Biochemist: The target is a protein-tyrosine-phosphatase from a Planctomycetota bacterium.

Target sequence: MRVLMVCLGNICRSPMAEAVLAHLAPAWEVDSAGTGGWHAGESPDRRTLAELRRHGIATSHRARQVEVADFTRFDLILAMDRQNLRDLERLRPRDATATLRLLDSTEVPDPYYDGAEAFAAIYTQIDGACRRLLSEATP

Starting minibinder: RDEEILERIKEVAYRYYKEDKYPKEGELVFEVNGNKFYAMKRPRALLSEDYTVEIHPKGDAIQILVRNKKTGRYYVLRYKDGEAEVIEKN

Structural biologist: Every structure and outcome here is a computed prediction, with nothing measured in the lab.

Biochemist: What happens when the first round changes the binder's methionine 40 to valine and lysine 58 to asparagine?

Structural biologist: Predicted affinity falls sharply. In the parent sequence, Met40 rests against target Tyr113, and Lys58 forms a salt bridge with target Glu42. The variant cannot be placed reliably. Shorter side chains and a lost charge may undo both contacts, but the two effects cannot be separated.

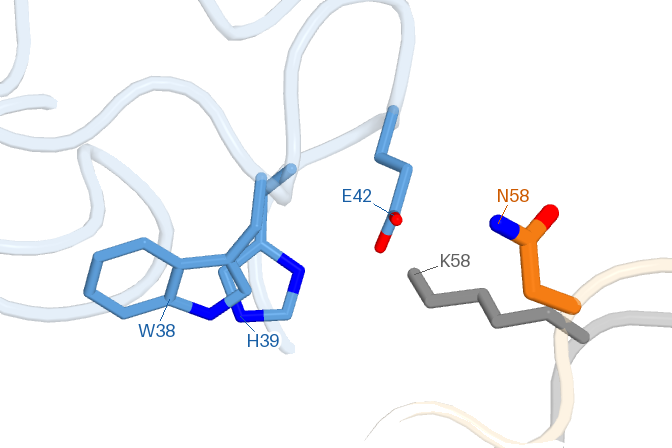
Lysine 58 to asparagine, overlaid on the parent's pose, with the old side chain gray, the new one orange, and target Trp38, His39 and Glu42 blue. Throughout, dashed lines are the polar contacts of just the one model drawn; a bond that most other predictions lack is treated as absent in the text.

Biochemist: What about proline 43 to valine, in a binder loop?

Structural biologist: Predicted binding is improved, and this becomes the parent sequence. Proline touches target Tyr112, while valine reaches Tyr113 too, and the binder's Arg42 gains contacts with target Asp114 and Gly115. Removing proline's ring may let the loop settle while keeping a compact, nonpolar side chain.

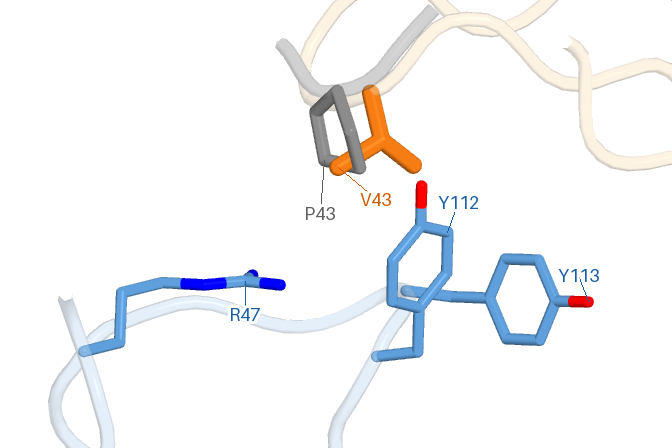
Proline 43 to valine, with target Arg47, Tyr112 and Tyr113.

Biochemist: And valine 43 to glutamate with glutamate 54 to tryptophan?

Structural biologist: That is a far poorer predicted binder. The binder's Val43 and Glu54 both lie against target Tyr112 and Tyr113, and Glu54 hydrogen-bonds to the latter. No dependable complex emerges afterward. Charge at 43 or bulk at 54 could disturb the fit around those rings.

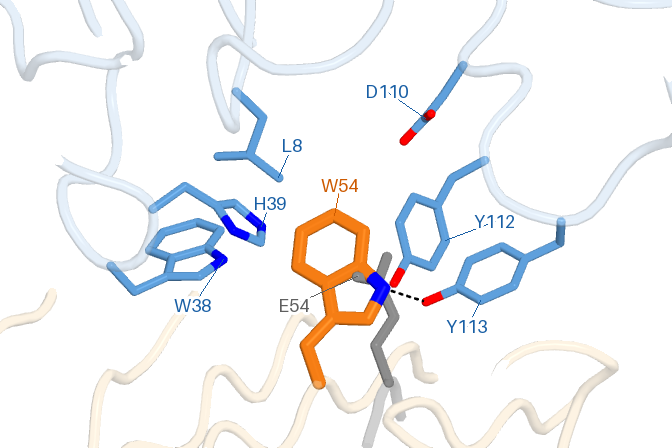
Glutamate 54 to tryptophan, with target residues including Asp110, Tyr112 and Tyr113.

Biochemist: How does tyrosine 74 to isoleucine fare with glutamate 88 to tryptophan?

Structural biologist: The pair underperforms in silico. Binder position 74 still touches target Leu8, although the binder's Arg67 no longer does. The new Trp88 lies against target Gly36 and Trp38 but lacks glutamate's hydrogen bond to the Gly37 backbone. The added aromatic contact apparently fails to cover the losses.

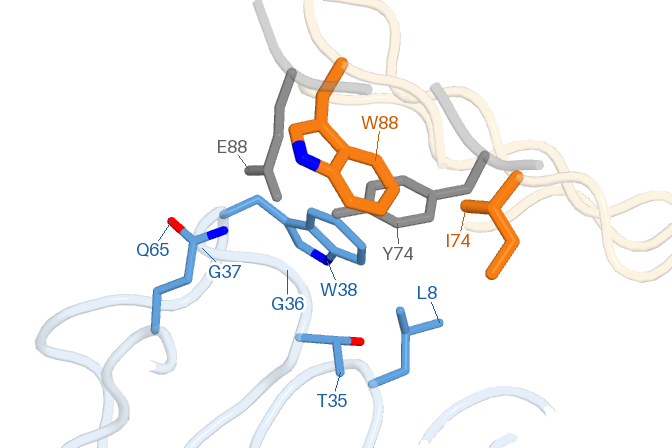
Tyrosine 74 to isoleucine and glutamate 88 to tryptophan, with target Leu8, Gly36, Gly37 and Trp38.

Biochemist: What does valine 43 to threonine with alanine 45 to valine do?

Structural biologist: Predicted binding is greatly reduced. In the parent sequence, Val43 meets target Tyr112 and Tyr113, and Ala45 meets Tyr113. The variant's placement is uncertain, so I can only infer that a hydroxyl at 43 or extra bulk at 45 suits this patch poorly.

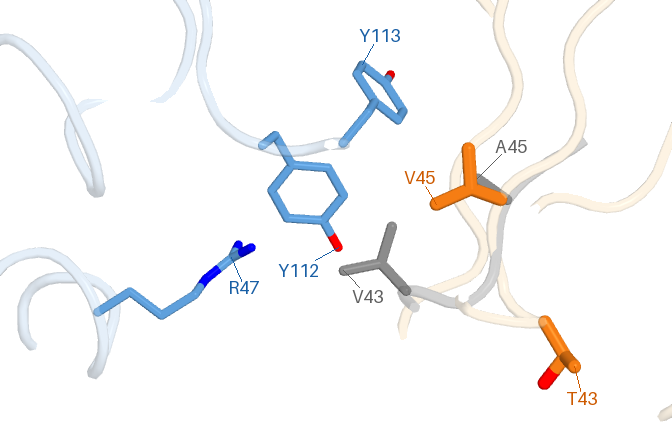
Valine 43 to threonine and alanine 45 to valine, overlaid on the parent's pose, with target Arg47, Tyr112 and Tyr113.

Biochemist: The next round takes threonine 52 to tyrosine and glutamine 63 to isoleucine. What follows?

Structural biologist: Predicted affinity falls. The binder's Thr52 touches and hydrogen-bonds to target Tyr113, whereas Tyr52 meets target Trp38 with the binder docked differently. Position 63 loses its faint contact with that tryptophan. Tyrosine may be too large for threonine's place, though neither substitution is tested alone.

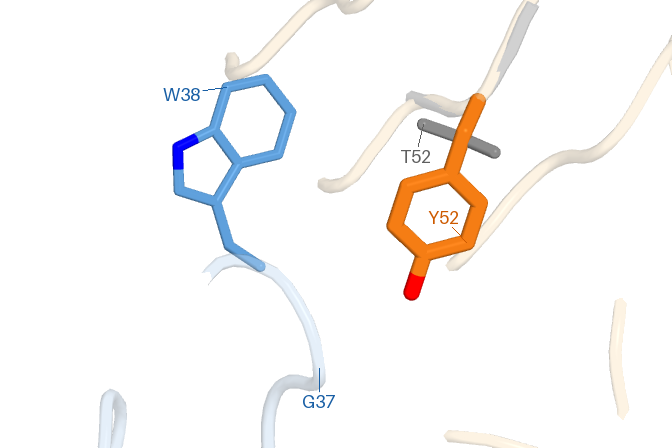
Threonine 52 to tyrosine, with the old binder overlaid on the new pose beside target Gly37 and Trp38.

Biochemist: And glutamate 88 to valine with asparagine 90 to isoleucine?

Structural biologist: Together they are predicted to diminish binding severely. The binder's Glu88 hydrogen-bonds to the backbone of target Gly37, and its terminal Asn90 to target Asp87. Hydrocarbon side chains can make neither bond, which may be why no convincing arrangement is found.

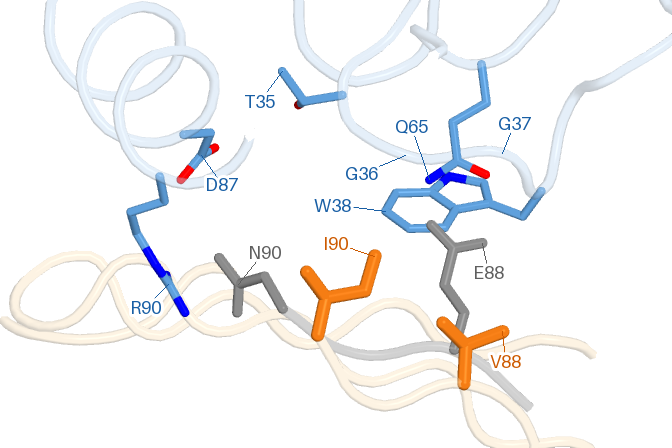
Glutamate 88 to valine and asparagine 90 to isoleucine, with target Gly36, Gly37 and Asp87.

Biochemist: What about glutamate 54 to methionine alone?

Structural biologist: Predicted affinity falls steeply. The binder's Glu54 sits near target Asp110, so removing a like charge might seem helpful. But it also hydrogen-bonds to target Tyr113, and with methionine the docking becomes unreliable. That polar bond probably matters more than the repulsion.

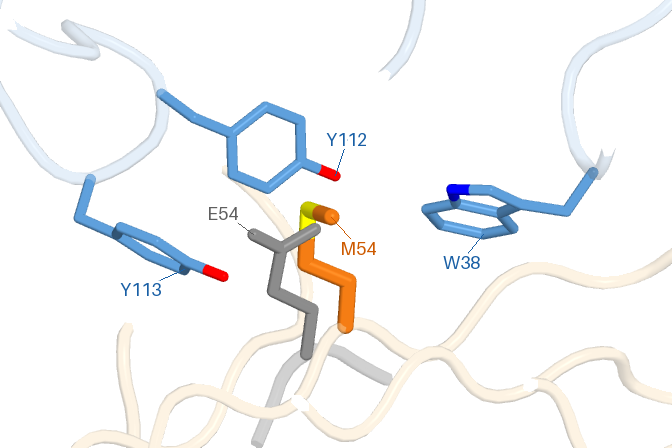
Glutamate 54 to methionine, with target Trp38, Tyr112 and Tyr113.

Biochemist: And histidine 56 to asparagine, on the same strand?

Structural biologist: It underperforms badly in silico. The binder's His56 leans on target Tyr112, while asparagine holds no steady contact. Binder Arg42 also loses target Gly115, though binder Glu88 gains a hydrogen bond to target Gln65. The histidine ring may help seat the target's tyrosine loop.

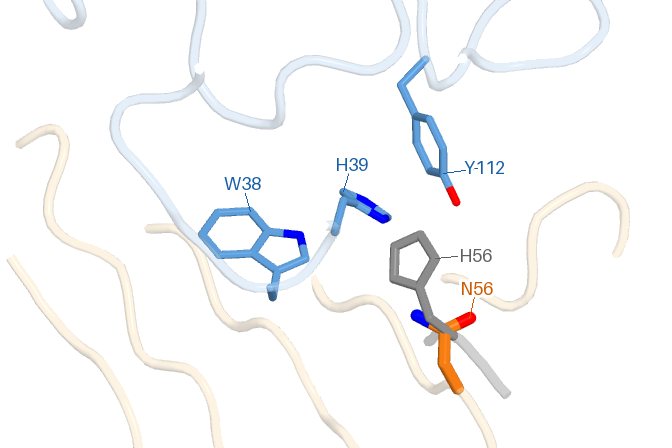
Histidine 56 to asparagine, with target Trp38, His39 and Tyr112.

Biochemist: How does valine 43 to histidine compare?

Structural biologist: It makes a much poorer predicted binder. Valine fits against target Tyr112 and Tyr113, while histidine yields no trustworthy complex. A larger, more polar ring probably exceeds what this loop position accommodates.

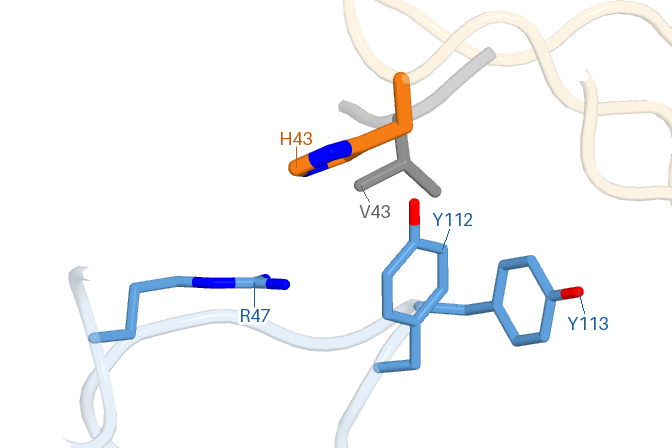
Valine 43 to histidine, with target Arg47, Tyr112 and Tyr113.

Biochemist: What comes of glutamate 88 to tyrosine?

Structural biologist: Predicted binding is strongly reduced. Glutamate nestles against target Gly36 and bonds to the Gly37 backbone, whereas tyrosine only grazes target Thr35 and Gln65. A carboxylate is a good acceptor for backbone amides, which would also fit the rounds involving tryptophan and valine here.

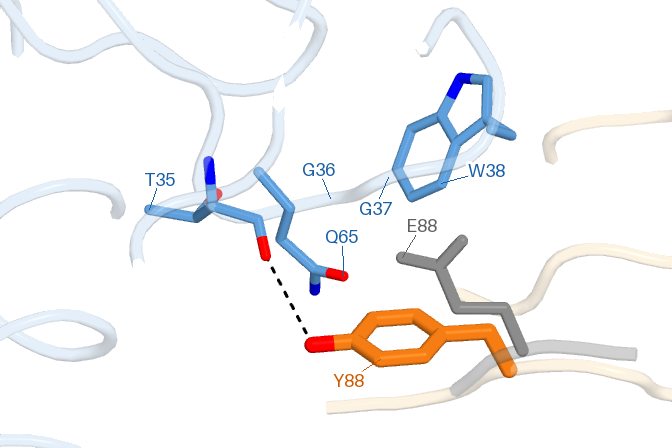
Glutamate 88 to tyrosine, with target Thr35, Gly36, Gly37 and Gln65.

Biochemist: And isoleucine 62 to valine with leucine 65 to valine?

Structural biologist: Predicted affinity rises, and both join Val43 in the parent sequence. Binder position 62 has no steady target contact before or after, and 65 stays against target Trp38. Elsewhere, binder Lys58 gains a hydrogen bond to that tryptophan's backbone, binder Glu88 gains one to target Gln65, and binder Glu54 is no longer close to target Asp110. Smaller side chains may let the sheet settle better, but neither can be credited alone.

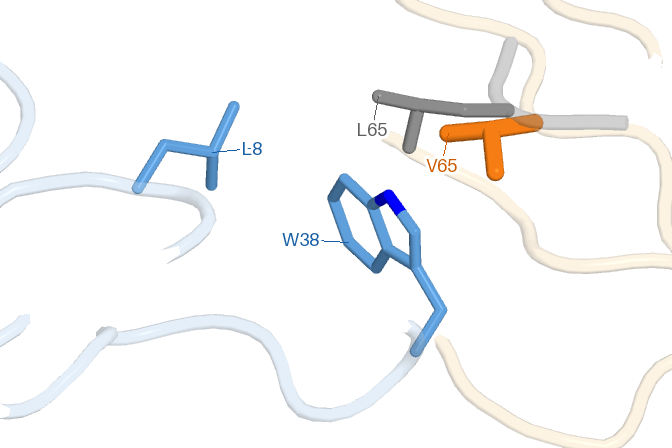
Leucine 65 to valine, with target Leu8 and Trp38.

Biochemist: What about leucine 47 to isoleucine with lysine 58 to glycine?

Structural biologist: They are predicted to diminish binding greatly. The binder's Leu47 touches target Tyr113, and its Lys58 holds target Glu42 and the Trp38 backbone. The variant has no reliable placement. Losing lysine's charged arm is a plausible cause, though altered branching at 47 could contribute.

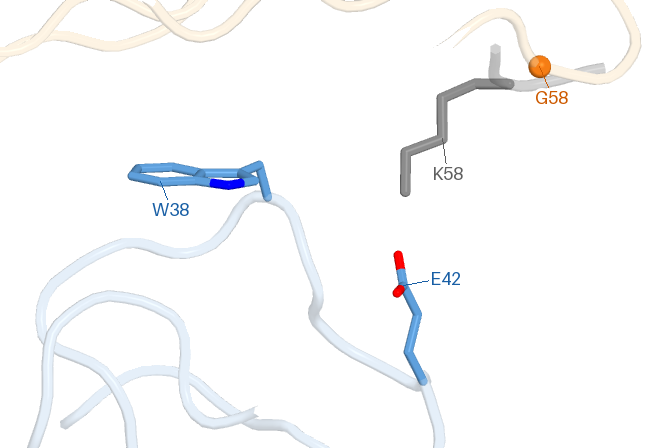
Lysine 58 to glycine, overlaid on the parent's pose, with target Trp38 and Glu42.

Biochemist: And threonine 52 to alanine with asparagine 90 to serine?

Structural biologist: This is a poorer predicted binder. Alanine still touches target Tyr113 but loses the hydrogen bond. Binder Asn90 now only brushes target Gln83, Asp87 and Arg90, and serine brushes just the arginine. The missing hydroxyl at 52 seems the likelier cause, though it is not isolated.

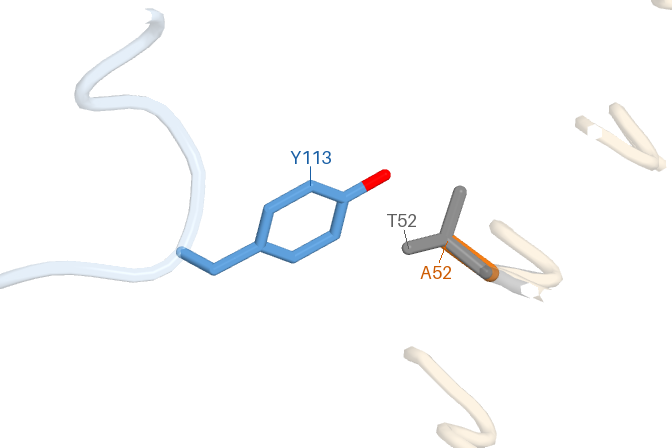
Threonine 52 to alanine, with target Tyr113.

Biochemist: What does glutamate 54 to methionine do in this parent sequence?

Structural biologist: Predicted affinity again falls sharply. Glutamate still contacts target Tyr112 and hydrogen-bonds to Tyr113, now without a close like charge to relieve. Methionine leaves the docking uncertain, reinforcing the inference that a polar partner belongs here.

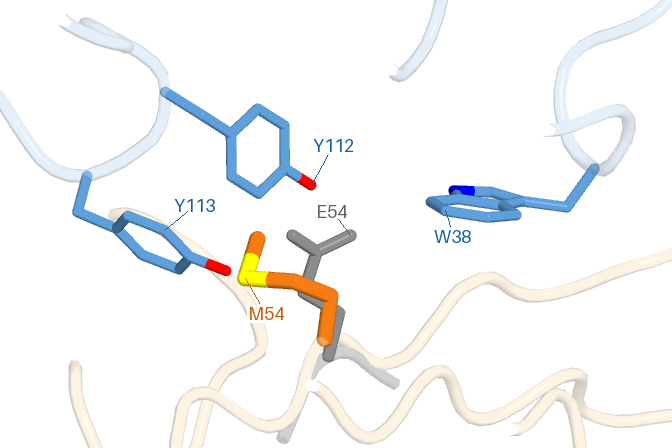
Glutamate 54 to methionine, overlaid on the parent's pose, with target Trp38, Tyr112 and Tyr113.

Biochemist: How about glutamine 63 to glutamate?

Structural biologist: Predicted binding is essentially unchanged, so the parent sequence stays. Either side chain just skims target Trp38, and binder His56 gains a contact with that ring without evident benefit. Position 63 seems peripheral enough to tolerate the charge.

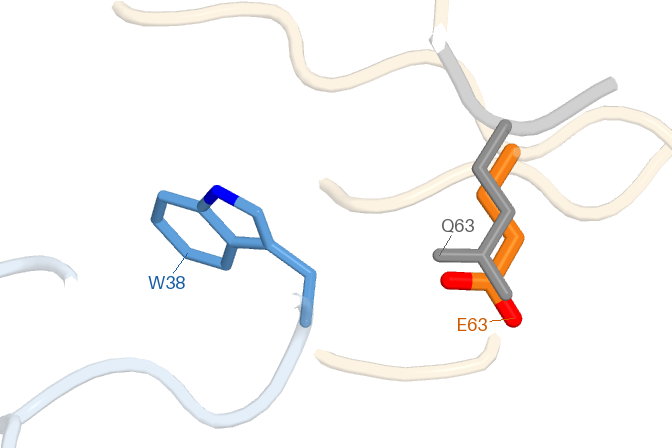
Glutamine 63 to glutamate, with target Trp38.

Biochemist: And arginine 67 to proline?

Structural biologist: It underperforms by a wide margin in silico. Arginine touches target Leu8, forms a salt bridge with Asp110 and hydrogen-bonds to Tyr113. With proline, no credible complex appears. It cannot supply those polar interactions and may also distort the binder's strand.

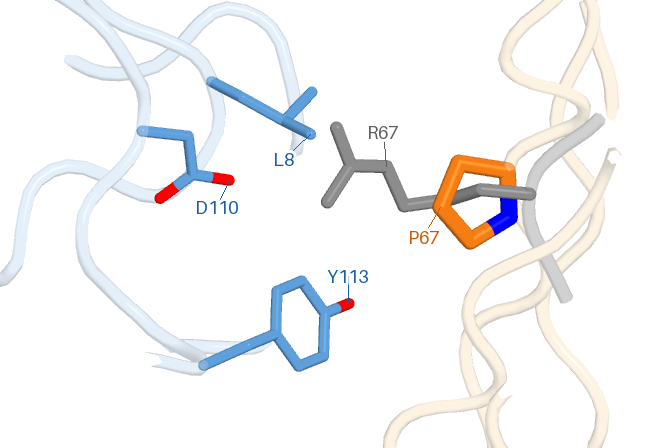
Arginine 67 to proline, overlaid on the parent's pose, with target Leu8, Asp110 and Tyr113.

Biochemist: What does valine 43 to isoleucine give?

Structural biologist: Predicted binding is greatly reduced. Valine touches only target Tyr112 in this parent sequence, and isoleucine adds Tyr113. However, binder Arg42 loses target Asp114 and Gly115, and binder Arg67 loses its hydrogen bond to target Tyr113. One extra carbon may be enough to displace these neighbors.

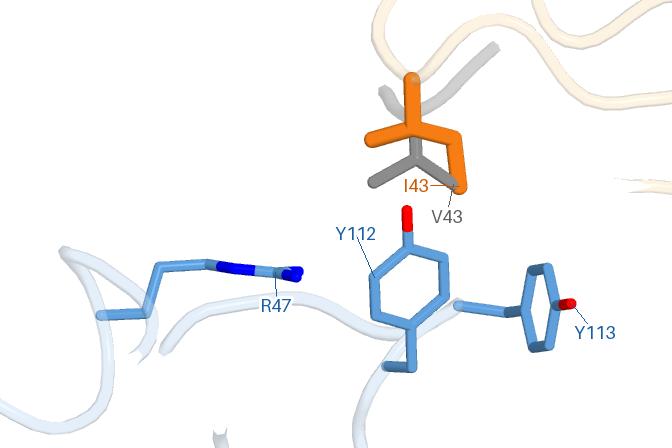
Valine 43 to isoleucine, with target Arg47, Tyr112 and Tyr113.

Biochemist: Which design is best overall?

Structural biologist: The one combining proline 43 to valine, isoleucine 62 to valine and leucine 65 to valine. It is a far better predicted binder than the start, with a confidently modelled interface.

Final sequence: RDEEILERIKEVAYRYYKEDKYPKEGELVFEVNGNKFYAMKRVRALLSEDYTVEIHPKGDAVQIVVRNKKTGRYYVLRYKDGEAEVIEKN

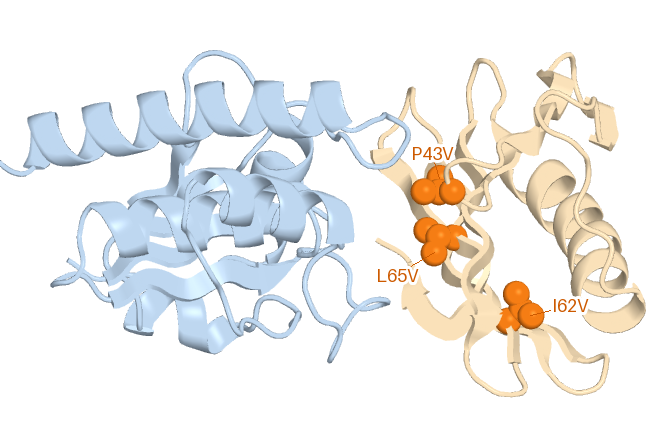
The final complex, with the target pale blue, the binder pale orange and side chains that differ from the start as orange spheres.

Biochemist: So what does this target want from a binder?

Structural biologist: The predictions favor a close fit around target Tyr112 and Tyr113. The binder supplies nonpolar Met40, Ala45 and Leu47, a compact valine at 43, and hydrogen bonds from Thr52, Glu54 and Arg67, with histidine preferred over asparagine at 56. Target Trp38 rests against the binder's hydrophobic Val65, Tyr74 and Val76. Positive side chains at binder positions 58 and 67 pair with target Glu42 and Asp110, and a carboxylate at 88 meets the target's Gly37 backbone and Gln65.

The predictions disfavor enlarging position 43, putting proline at 67, and trading the glutamates at 54 or 88 for hydrophobic or aromatic side chains. Preserving 52 and 58 also looks favorable, though that evidence comes only from paired substitutions.